# Mutations in an antibody Fv designed against S-adenosylmethionine decarboxylase proenzyme

The binder covers a largely helical surface of S-adenosylmethionine decarboxylase proenzyme from an unclassified Paenibacillus, where hydrophobic side chains lie among polar and charged ones. All structures and binding effects here are computed, and only experiments could confirm them.

Target sequence: MQYSTFGRHTVVDVWGVDSSFLDNVDFLQLIMVNAAEKSSATVLSVIHKKFIPSGCSILVLLSESHLSIHTYPEEDFAAIDCYTCGKRVDPKIAIDYLVDILKPQKMYTKTLVRGSNEIVVLD

Starting Fv: VH: DVKLQESGGGSVKLGGSLKLSCVVSGFTFSEFRMSWVRQTPEKRLELVAVISDDGSEKYYPDNVKGRFTISRDNAENTLYLQMSSLKSEDTALYYCARSYYYLPPLDYWGQGTSVTVSS VL: DIQLTQSPASLAVSLGQRATISCRASQSVSYRGVDYMHWYQHKPGQPPKLLIKYADILQSGVPARFSGSGSGTDFTLNIHPVEEEDTATYYCQHSKGYPMTFGGGTKLEIK

Predicted structure:
């Protein structure tokens, strides 16, 4: 029906997150998958890497594109991004789920609209 | 498509032994936690064994601990349940089921294999 | 051990109406903002089927007329509108810790 290159790409920096969450790869995988499914995205694959001495990266492949997190427990910080194709799956739903659980002291977010004449930043 | 097929059920006398098998396909077996769940004649569901993806961790509830052994052969895509010292309360329909790694909900179940323990 | 008590034990609901099934845990099944409660459907002659996970997350391939809610100790499965194929027994299960127990089941019939 609608053939579209439209997508929303939300990037989020979360600061002041409990470092025990950020170094717990098993718990992070759980909430990442739940966040994706809460947004009605379809999870295809999950890949992770735990780093020494701390921190991890988790990539969740979706039918609708991806959700990822990269954690820096020593800085109480994580970088999160969610890109979804089309208009059905809204990255904000997945991000809100994660933020509600992680409870950061500060967060910074931008949403990019992609797949049109230019990349548009939504404020 | 994800498929799980149990076998090895049957009738056995009190105190006897039986080994159940579950052959799987449609997913990378070695990445998944596996479970045996039974449904009693009263239609209650009971988790009876859990095994981690690499087989290094196992769980049994108290009522089967020491009598049941869960194992897996990742090269053959097969899950096993060795049952011994069988009691009448072990009469049930036995399902194998998988959990997505680190996610305990059982997202795919087999058709079940029946075990009847009689005097 | 955490005991799960389902109510009602059975119910009959007209086509198109709402079915509401309750599950109460003897102690909280929440941890760090996640509710470890799941719902299964078991139709005669078929394996159990996962419907809802972590209280309110719909399993892929499950119709949107199924929904879950609740937290802590009190959880609800809703089916609206109820359809003929929904005749089944429904079970809750927690995964807060071992033993990961099931509720006693609720038999739904369409009248």
């Amino acid at each position: 029906m609608q053939y579209s290159t439209f997508g929303r790409h939300t990037v989020v920096d979360v600061w002041g997150v409990d470092s025990s969450f950020l170094d717990n790869v098993d718990f992070l995988q759980l909430i990442m998958v739940n966040a994706a499914e809460k947004s009605s995205a379809t999870v295809l694959s999950v890949i992770h890497k735990k780093f020494i001495p701390s921190g991890c990266s988790i990539l969740v492949l979706l039918s609708e594109s991806h959700l990822s997190i990269h954690t820096y427990p020593e800085e109480d910080f994580a970088a999160i991004d969610c890109y979804t194709c089309g208009k059905r799956v809204d990255p904000k739903i997945a991000i809100d789920y994660l933020v509600d659980i992680l409870k950061p002291q500060k967060m910074y977010t931008k949403t990019l609209v992609r797949g049109s004449n230019e990349i548009v930043v939504l404020d | 498509d994800v498929k799980l097929q149990e076998s090895g059920g049957g009738s056995v006398k009190l105190g006897g032994s039986l080994k159940l098998s579950c052959v799987v396909s449609g997913f990378t077996f070695s990445e998944f936690r596996m479970s045996w769940v039974r449904q009693t004649p009263e239609k209650r569901l009971e988790l009876v064994a859990v095994i981690s993806d690499d087989g290094s961790e196992k769980y049994y509830p108290d009522n089967v601990k020491g009598r049941f052994t869960i194992s897996r052969d990742n090269a053959e895509n097969t899950l096993y349940l060795q049952m011994s010292s069988l009691k009448s309360e072990d009469t049930a329909l036995y399902y194998c089921a998988r959990s997505y790694y680190y996610l305990p909900p059982l997202d795919y179940w087999g058709q079940g294999t029946s075990v009847t323990v009689s005097s | 051990d955490i005991q799960l008590t389902q109510s009602p034990a059975s119910l009959a609901v007209s086509l198109g109406q709402r079915a509401t099934i309750s599950c109460r845990a003897s102690q909280s099944v929440s941890y760090r903002g996640v509710d470890y409660m799941h719902w299964y459907q078991h139709k005669p002659g078929q394996p159990p089927k996962l419907l809802i996970k972590y209280a309110d997350i719909l399993q892929s391939g499950v119709p949107a007329r199924f929904s879950g809610s609740g937290s802590g100790t009190d959880f609800t499965l809703n089916i609206h509108p109820v359809e003929e194929e929904d005749t089944a027994t429904y079970y809750c299960q927690h995964s807060k810790g071992y033993p990961m127990t099931f509720g006693g089941g609720t038999k739904l019939e369409i009248k």

Residues are numbered sequentially along each chain, without an antibody numbering scheme. At the start, heavy-chain CDR-H3 lies against target Asp26, Gln29, Leu30 and Val46. Light-chain CDR-L1 covers target Ser20, Phe21, Phe27 and Leu30, while CDR-L2 and the adjoining framework extend to Asn34, Glu37 and Lys38. Each variant is made from the best design so far and compared with it.

## Phenylalanine in place of heavy-chain Tyr100

This mutation removes the hydroxyl from a CDR-H3 ring that rests on target Val46. Predicted binding is essentially unchanged, and the starting design stays. The phenylalanine only grazes target Val43, while light-chain Arg32 gains a salt bridge to target Asp18. The original contact appears dispensable.

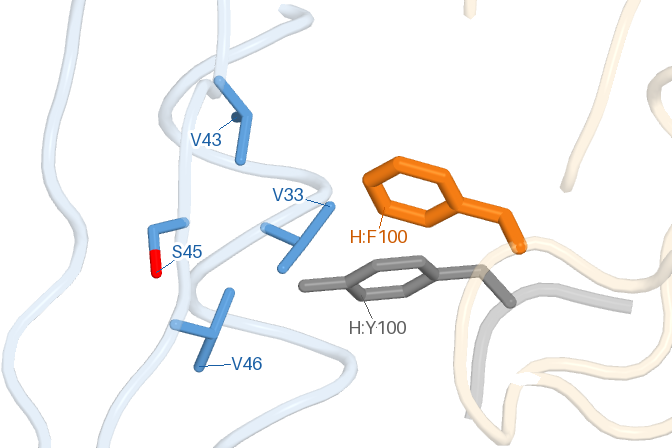
Heavy-chain Phe100 near target Val43 and Val46, with the old side chain gray, the new one orange and target residues blue. These views use one predicted model apiece and draw its polar contacts as dashes; the description keeps to bonds found in a majority of the models.

## Glutamines in place of light-chain Tyr36 and Asp56

Tyr36 lies against target Leu30, and Asp56 forms a salt bridge with target Lys38. Computed binding goes down sharply, and no reliable complex emerges. Glutamine supplies neither an aromatic face nor a negative charge, so either loss could be responsible.

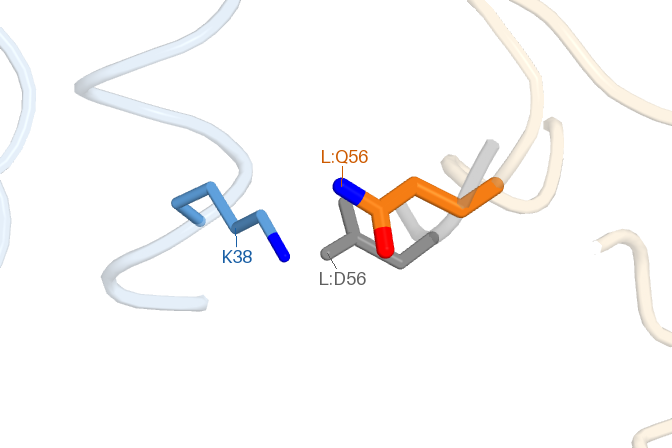
Glutamine in place of light-chain Asp56, with target Lys38.

## Phenylalanine in place of light-chain Arg32, tyrosine in place of Ile57

Arg32 hydrogen-bonds to target Ser20 and lies across Phe21 and Phe27; light-chain Ile57 sits against target Asn34 and Glu37. The variant ranks far worse, with an uncertain binding position. Phenylalanine cannot make the hydrogen bond and tyrosine may crowd the helix, but their effects are not separated.

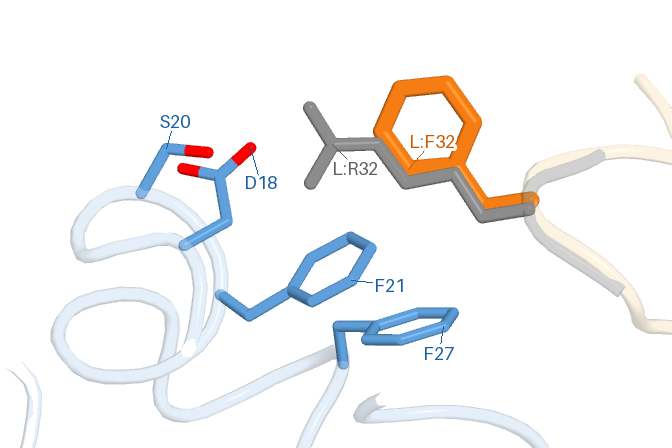
Light-chain Phe32, overlaid on the earlier pose, near target Ser20, Phe21 and Phe27.

## Phenylalanine in place of heavy-chain Tyr100, alanine in place of Pro105

Of these CDR-H3 residues, Tyr100 touches target Val46 and Pro105 makes no lasting contact. The pair is predicted to improve binding and is carried forward. Neither new residue holds the target steadily. Since Phe100 alone is neutral, the gain seems to need Ala105, alone or in combination, perhaps because removing the proline lets the loop settle differently.

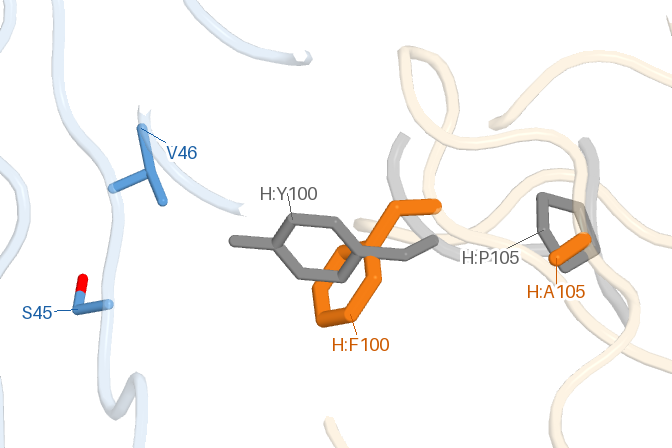
Heavy-chain Phe100 and Ala105, with target Ser45 and Val46.

## Valine in place of light-chain Tyr31, leucine in place of Arg32

In CDR-L1, Tyr31 brushes target Phe27, and Arg32 contacts target Ser20, Phe21 and Phe27. Predicted binding is weaker. Valine still brushes Phe27 and leucine covers both target rings, but the hydrogen bond to Ser20 disappears. That loss is a plausible cause, although the smaller residue at 31 may contribute.

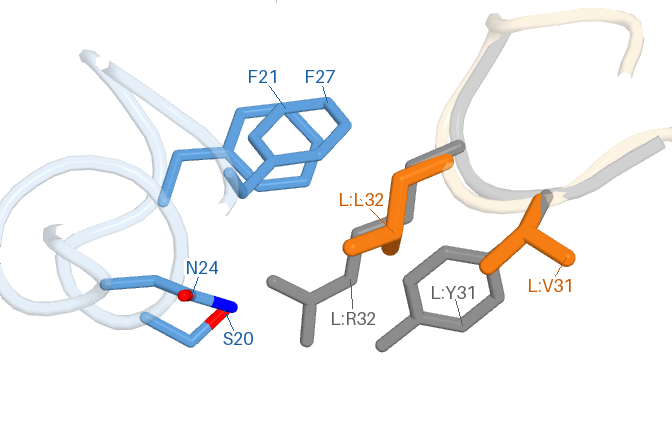
Light-chain Val31 and Leu32 near target Ser20, Phe21 and Phe27.

## Methionine in place of light-chain Tyr36, tyrosine in place of Ile57

The original residues meet the same target helix, Tyr36 at Leu30 and Ile57 at Asn34 and Glu37. These mutations are predicted to impair binding severely, leaving no dependable pose. A flexible methionine may cover Leu30 poorly, or the bulky tyrosine may not fit.

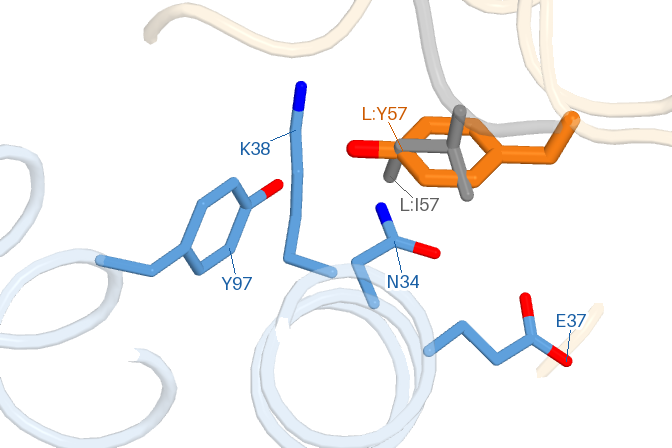
Tyrosine in place of light-chain Ile57, near target Asn34, Glu37 and Lys38.

## Tyrosine in place of light-chain Arg32, asparagine in place of Lys53

Arg32 reaches target Ser20 and the neighboring phenylalanines, while framework Lys53 pairs with target Glu37. Computed binding goes down steeply, and the Fv cannot be placed reliably. Two positive charges are removed together, and asparagine cannot sustain a salt bridge, but the damage cannot be assigned to one mutation.

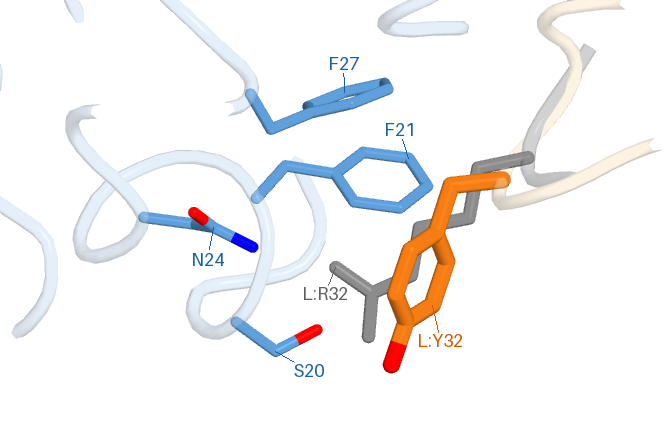
Tyrosine in place of light-chain Arg32, near target Ser20, Phe21 and Phe27.

## Proline in place of heavy-chain Leu103, serine in place of light-chain Asp56

Leu103 nestles against target Leu30 and Val33, and Asp56 pairs with target Lys38. This variant ranks much worse and yields no trustworthy complex. Proline may distort CDR-H3, while serine gives up the charge complementing Lys38; either could matter.

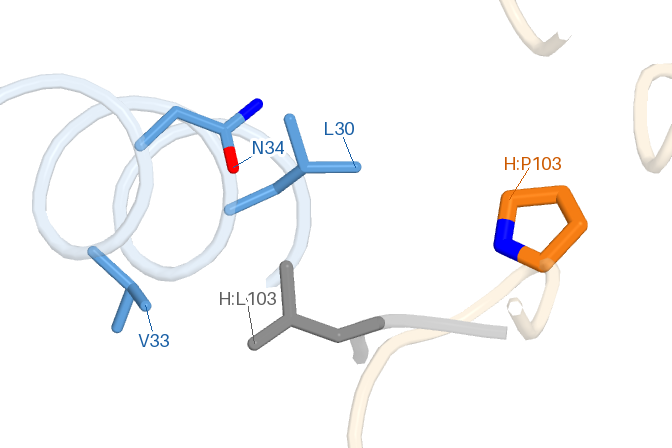
Heavy-chain Pro103, overlaid on the earlier pose, near target Leu30, Val33 and Asn34.

## Serine in place of light-chain Ile57

This CDR-L2 isoleucine rests against target Asn34 and Glu37. Predicted binding is much weaker, with no well-defined pose. The single mutation suggests that these polar target residues offer a useful packing surface, which serine is too small to cover.

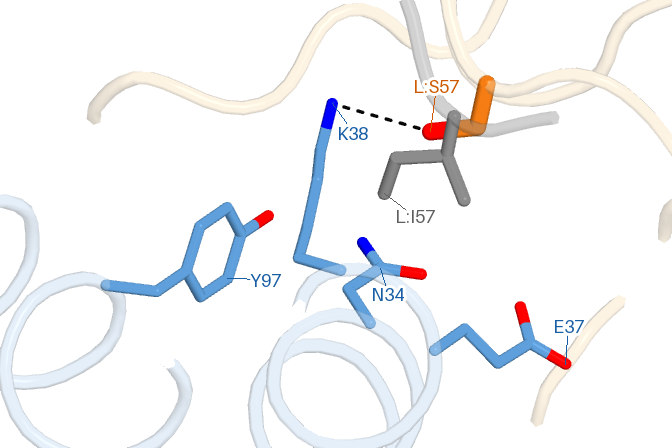
Serine in place of light-chain Ile57, near target Asn34 and Glu37.

## Glutamine in place of heavy-chain Leu103

Leu103 makes hydrophobic contacts with target Leu30 and Val33. Computed binding goes up, and this variant becomes the best design so far. Glutamine stays against Leu30 and adds a hydrogen bond to target Asn34. Heavy-chain Tyr102 picks up Val33, although light-chain Val34 loses contact with Leu30. A carbon stem with an amide tip probably suits this boundary between hydrophobic and polar surface.

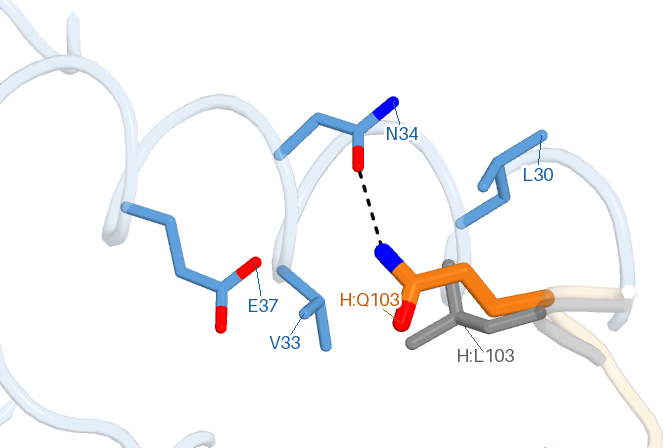
Glutamine in place of heavy-chain Leu103, with target Leu30, Val33, Asn34 and Glu37.

## Leucine in place of light-chain Tyr54

In CDR-L2, Tyr54 spans target Leu30 and Asn34. The variant ranks far worse. Leucine retains only Leu30, and heavy-chain Gln103 loses its hydrogen bond to Asn34, although light-chain Ile57 gains contact with target Lys38. The tyrosine may both cover Asn34 and help position Gln103.

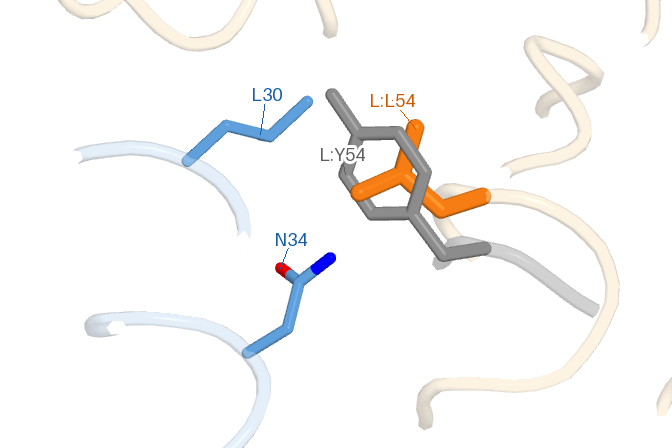
Leucine in place of light-chain Tyr54, with target Leu30 and Asn34.

## Glutamates in place of heavy-chain Tyr102 and Gln103

Tyr102 now lies on target Gln29, Val33 and Val46, and Gln103 contacts Leu30 and Asn34. Predicted binding is far weaker, and the binding position becomes uncertain. The pair probably puts negative charge against hydrophobic surface and near target Asp26 and Glu37, besides removing an aromatic ring.

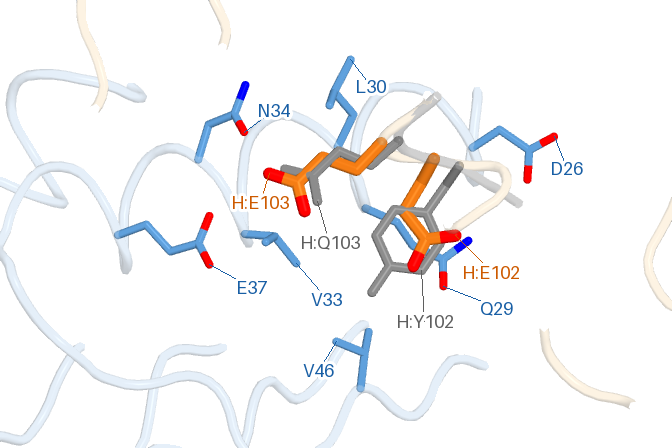
Heavy-chain Glu102 and Glu103, overlaid on the earlier pose, near target Asp26, Leu30, Val33 and Glu37.

## Glutamine in place of heavy-chain Arg33, threonine in place of Asp53

Neither Arg33 in CDR-H1 nor Asp53 in CDR-H2 touches the target consistently. The variant ranks better, and both mutations are kept. The new residues also lack steady contacts, so direct interactions do not explain the gain. In this design heavy-chain Gln103 additionally reaches target Val33 and hydrogen-bonds to Glu37, which could reflect an indirect adjustment of the loops.

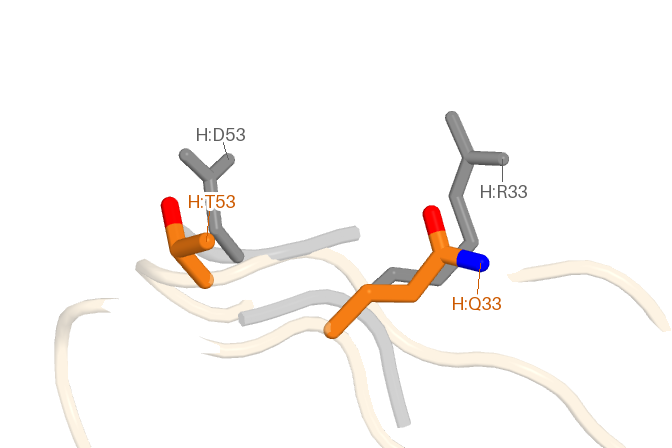
Heavy-chain Gln33 and Thr53, with no target residue close enough to draw.

## Arginine in place of light-chain Lys53

Lys53 forms the framework salt bridge to target Glu37. The mutation is predicted to impair binding greatly. Arginine keeps the bridge, and heavy-chain Tyr101 gains a hydrogen bond to target Gln29. However, heavy-chain Gln103 loses its bond to Glu37, and light-chain Tyr31 loses its packing against target Phe27. The larger charged group seems to disturb the surrounding fit.

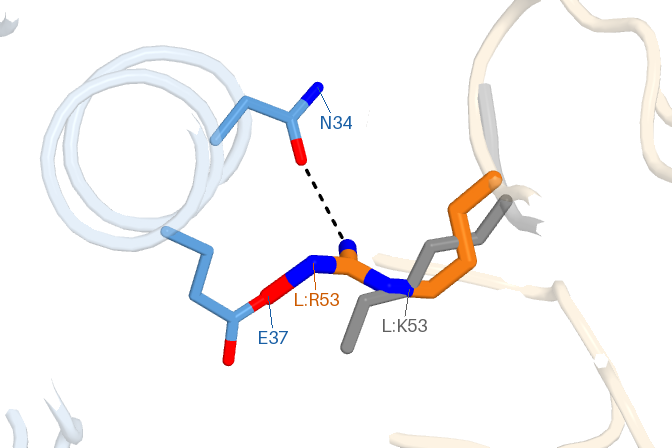
Arginine in place of light-chain Lys53, with target Asn34 and Glu37.

## Serine in place of light-chain Tyr54

Here a small polar residue replaces the ring lying over target Leu30 and Asn34. Computed binding goes down. Serine hydrogen-bonds to Asn34 but leaves Leu30, and heavy-chain Gln103 loses Val33 and its own bond to Asn34. Heavy-chain Tyr102 shifts from target Val46 toward Asp26 and Leu30, while Tyr101 bonds to Gln29. As with leucine, removing the ring appears to unsettle neighboring contacts.

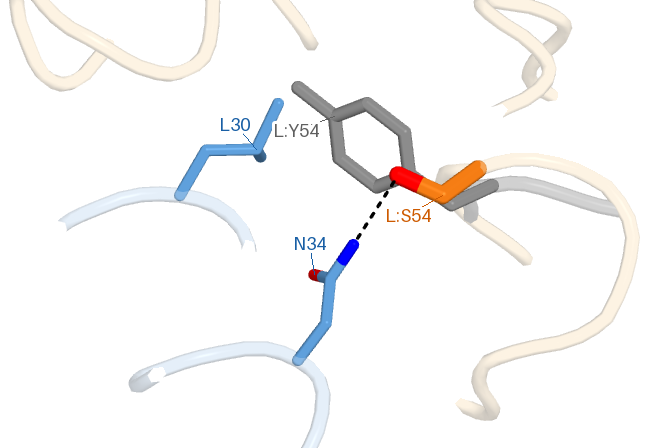
Serine in place of light-chain Tyr54, with target Leu30 and Asn34.

## Alanine in place of heavy-chain Tyr102, leucine in place of light-chain Tyr36

Tyr102 covers target Gln29, Val33 and Val46, while Tyr36 meets target Leu30. Predicted binding is much weaker. Alanine only skims target Asp26 and Leu30, leucine makes no lasting contact, and heavy-chain Gln103 loses its bond to Glu37. Reduced packing is the likely cause, though each ring's share is unknown.

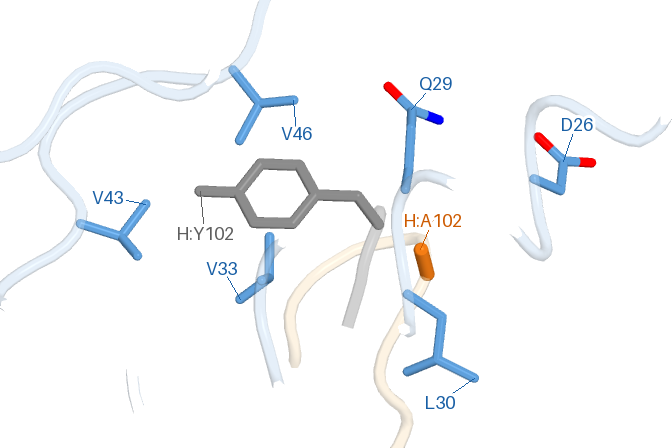
Alanine in place of heavy-chain Tyr102, near target Gln29, Val33 and Val46.

## Proline in place of heavy-chain Tyr101, leucine in place of light-chain Arg32

Tyr101 lightly touches target Gln29, Val46 and His48, and Arg32 contacts target Ser20, Phe21 and Phe27. The variant ranks worse. Proline makes no steady contact, and leucine again keeps the phenylalanines but loses Ser20. Packing of heavy-chain Gln103 on Val33 and light-chain Tyr31 on Phe27 also lapses. The missing hydrogen bond, an altered CDR-H3 backbone, or both may be responsible.

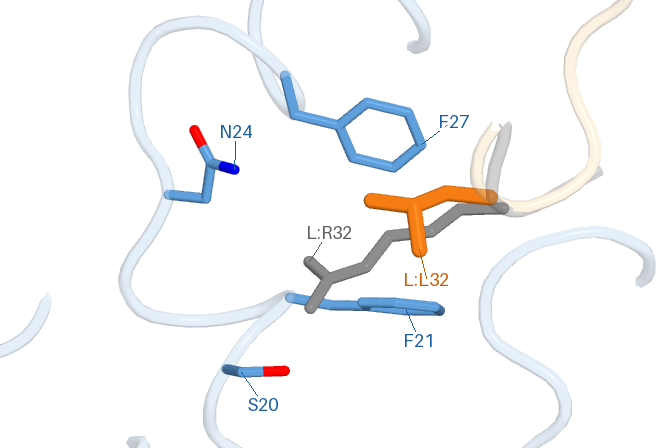
Leucine in place of light-chain Arg32, near target Ser20, Phe21 and Phe27.

## The final design

The best design overall carries heavy-chain Gln33, Thr53, Phe100, Gln103 and Ala105, with the light chain unchanged. It ranks far better than the start, and its interface is predicted with confidence.

Final Fv: VH: DVKLQESGGGSVKLGGSLKLSCVVSGFTFSEFQMSWVRQTPEKRLELVAVISTDGSEKYYPDNVKGRFTISRDNAENTLYLQMSSLKSEDTALYYCARSFYYQPALDYWGQGTSVTVSS VL: DIQLTQSPASLAVSLGQRATISCRASQSVSYRGVDYMHWYQHKPGQPPKLLIKYADILQSGVPARFSGSGSGTDFTLNIHPVEEEDTATYYCQHSKGYPMTFGGGTKLEIK

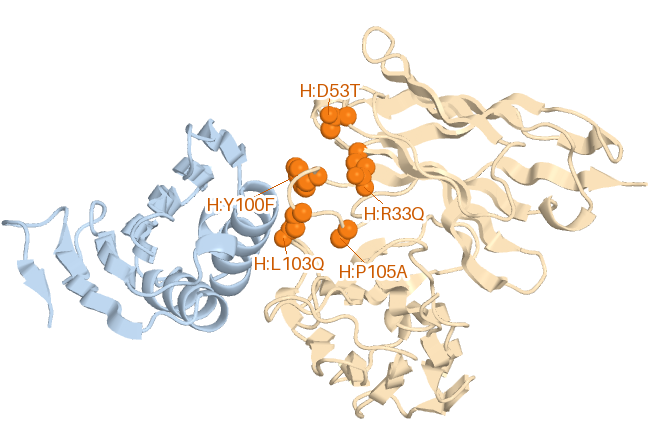
The final complex, with the target pale blue, the binder pale orange and mutated side chains as orange spheres.

## What the predictions favor on this target

The predictions favor close coverage of the target helix bearing Leu30, Val33, Asn34 and Glu37. Single mutations give the clearest evidence. Heavy-chain position 103 favors glutamine over leucine, combining packing with hydrogen bonds. Light-chain position 54 favors tyrosine across Leu30 and Asn34, position 57 favors isoleucine over small, polar serine, and position 53 favors lysine opposite Glu37, where even arginine is costly.

Paired mutations support, less directly, aromatic rings at heavy-chain 102 and light-chain 36, aspartate at light-chain 56 opposite target Lys38, and arginine at light-chain 32 across target Ser20, Phe21 and Phe27. Light-chain Tyr31 and Val34 complete the cover of Phe27.

The predictions argue against shrinking the contacting tyrosines, placing glutamates together at heavy-chain 102 and 103, or giving up the light chain's salt bridges. They also favor keeping heavy-chain Gln33 with Thr53 and Phe100 with Ala105, pairs that raise computed binding without steadily touching the target.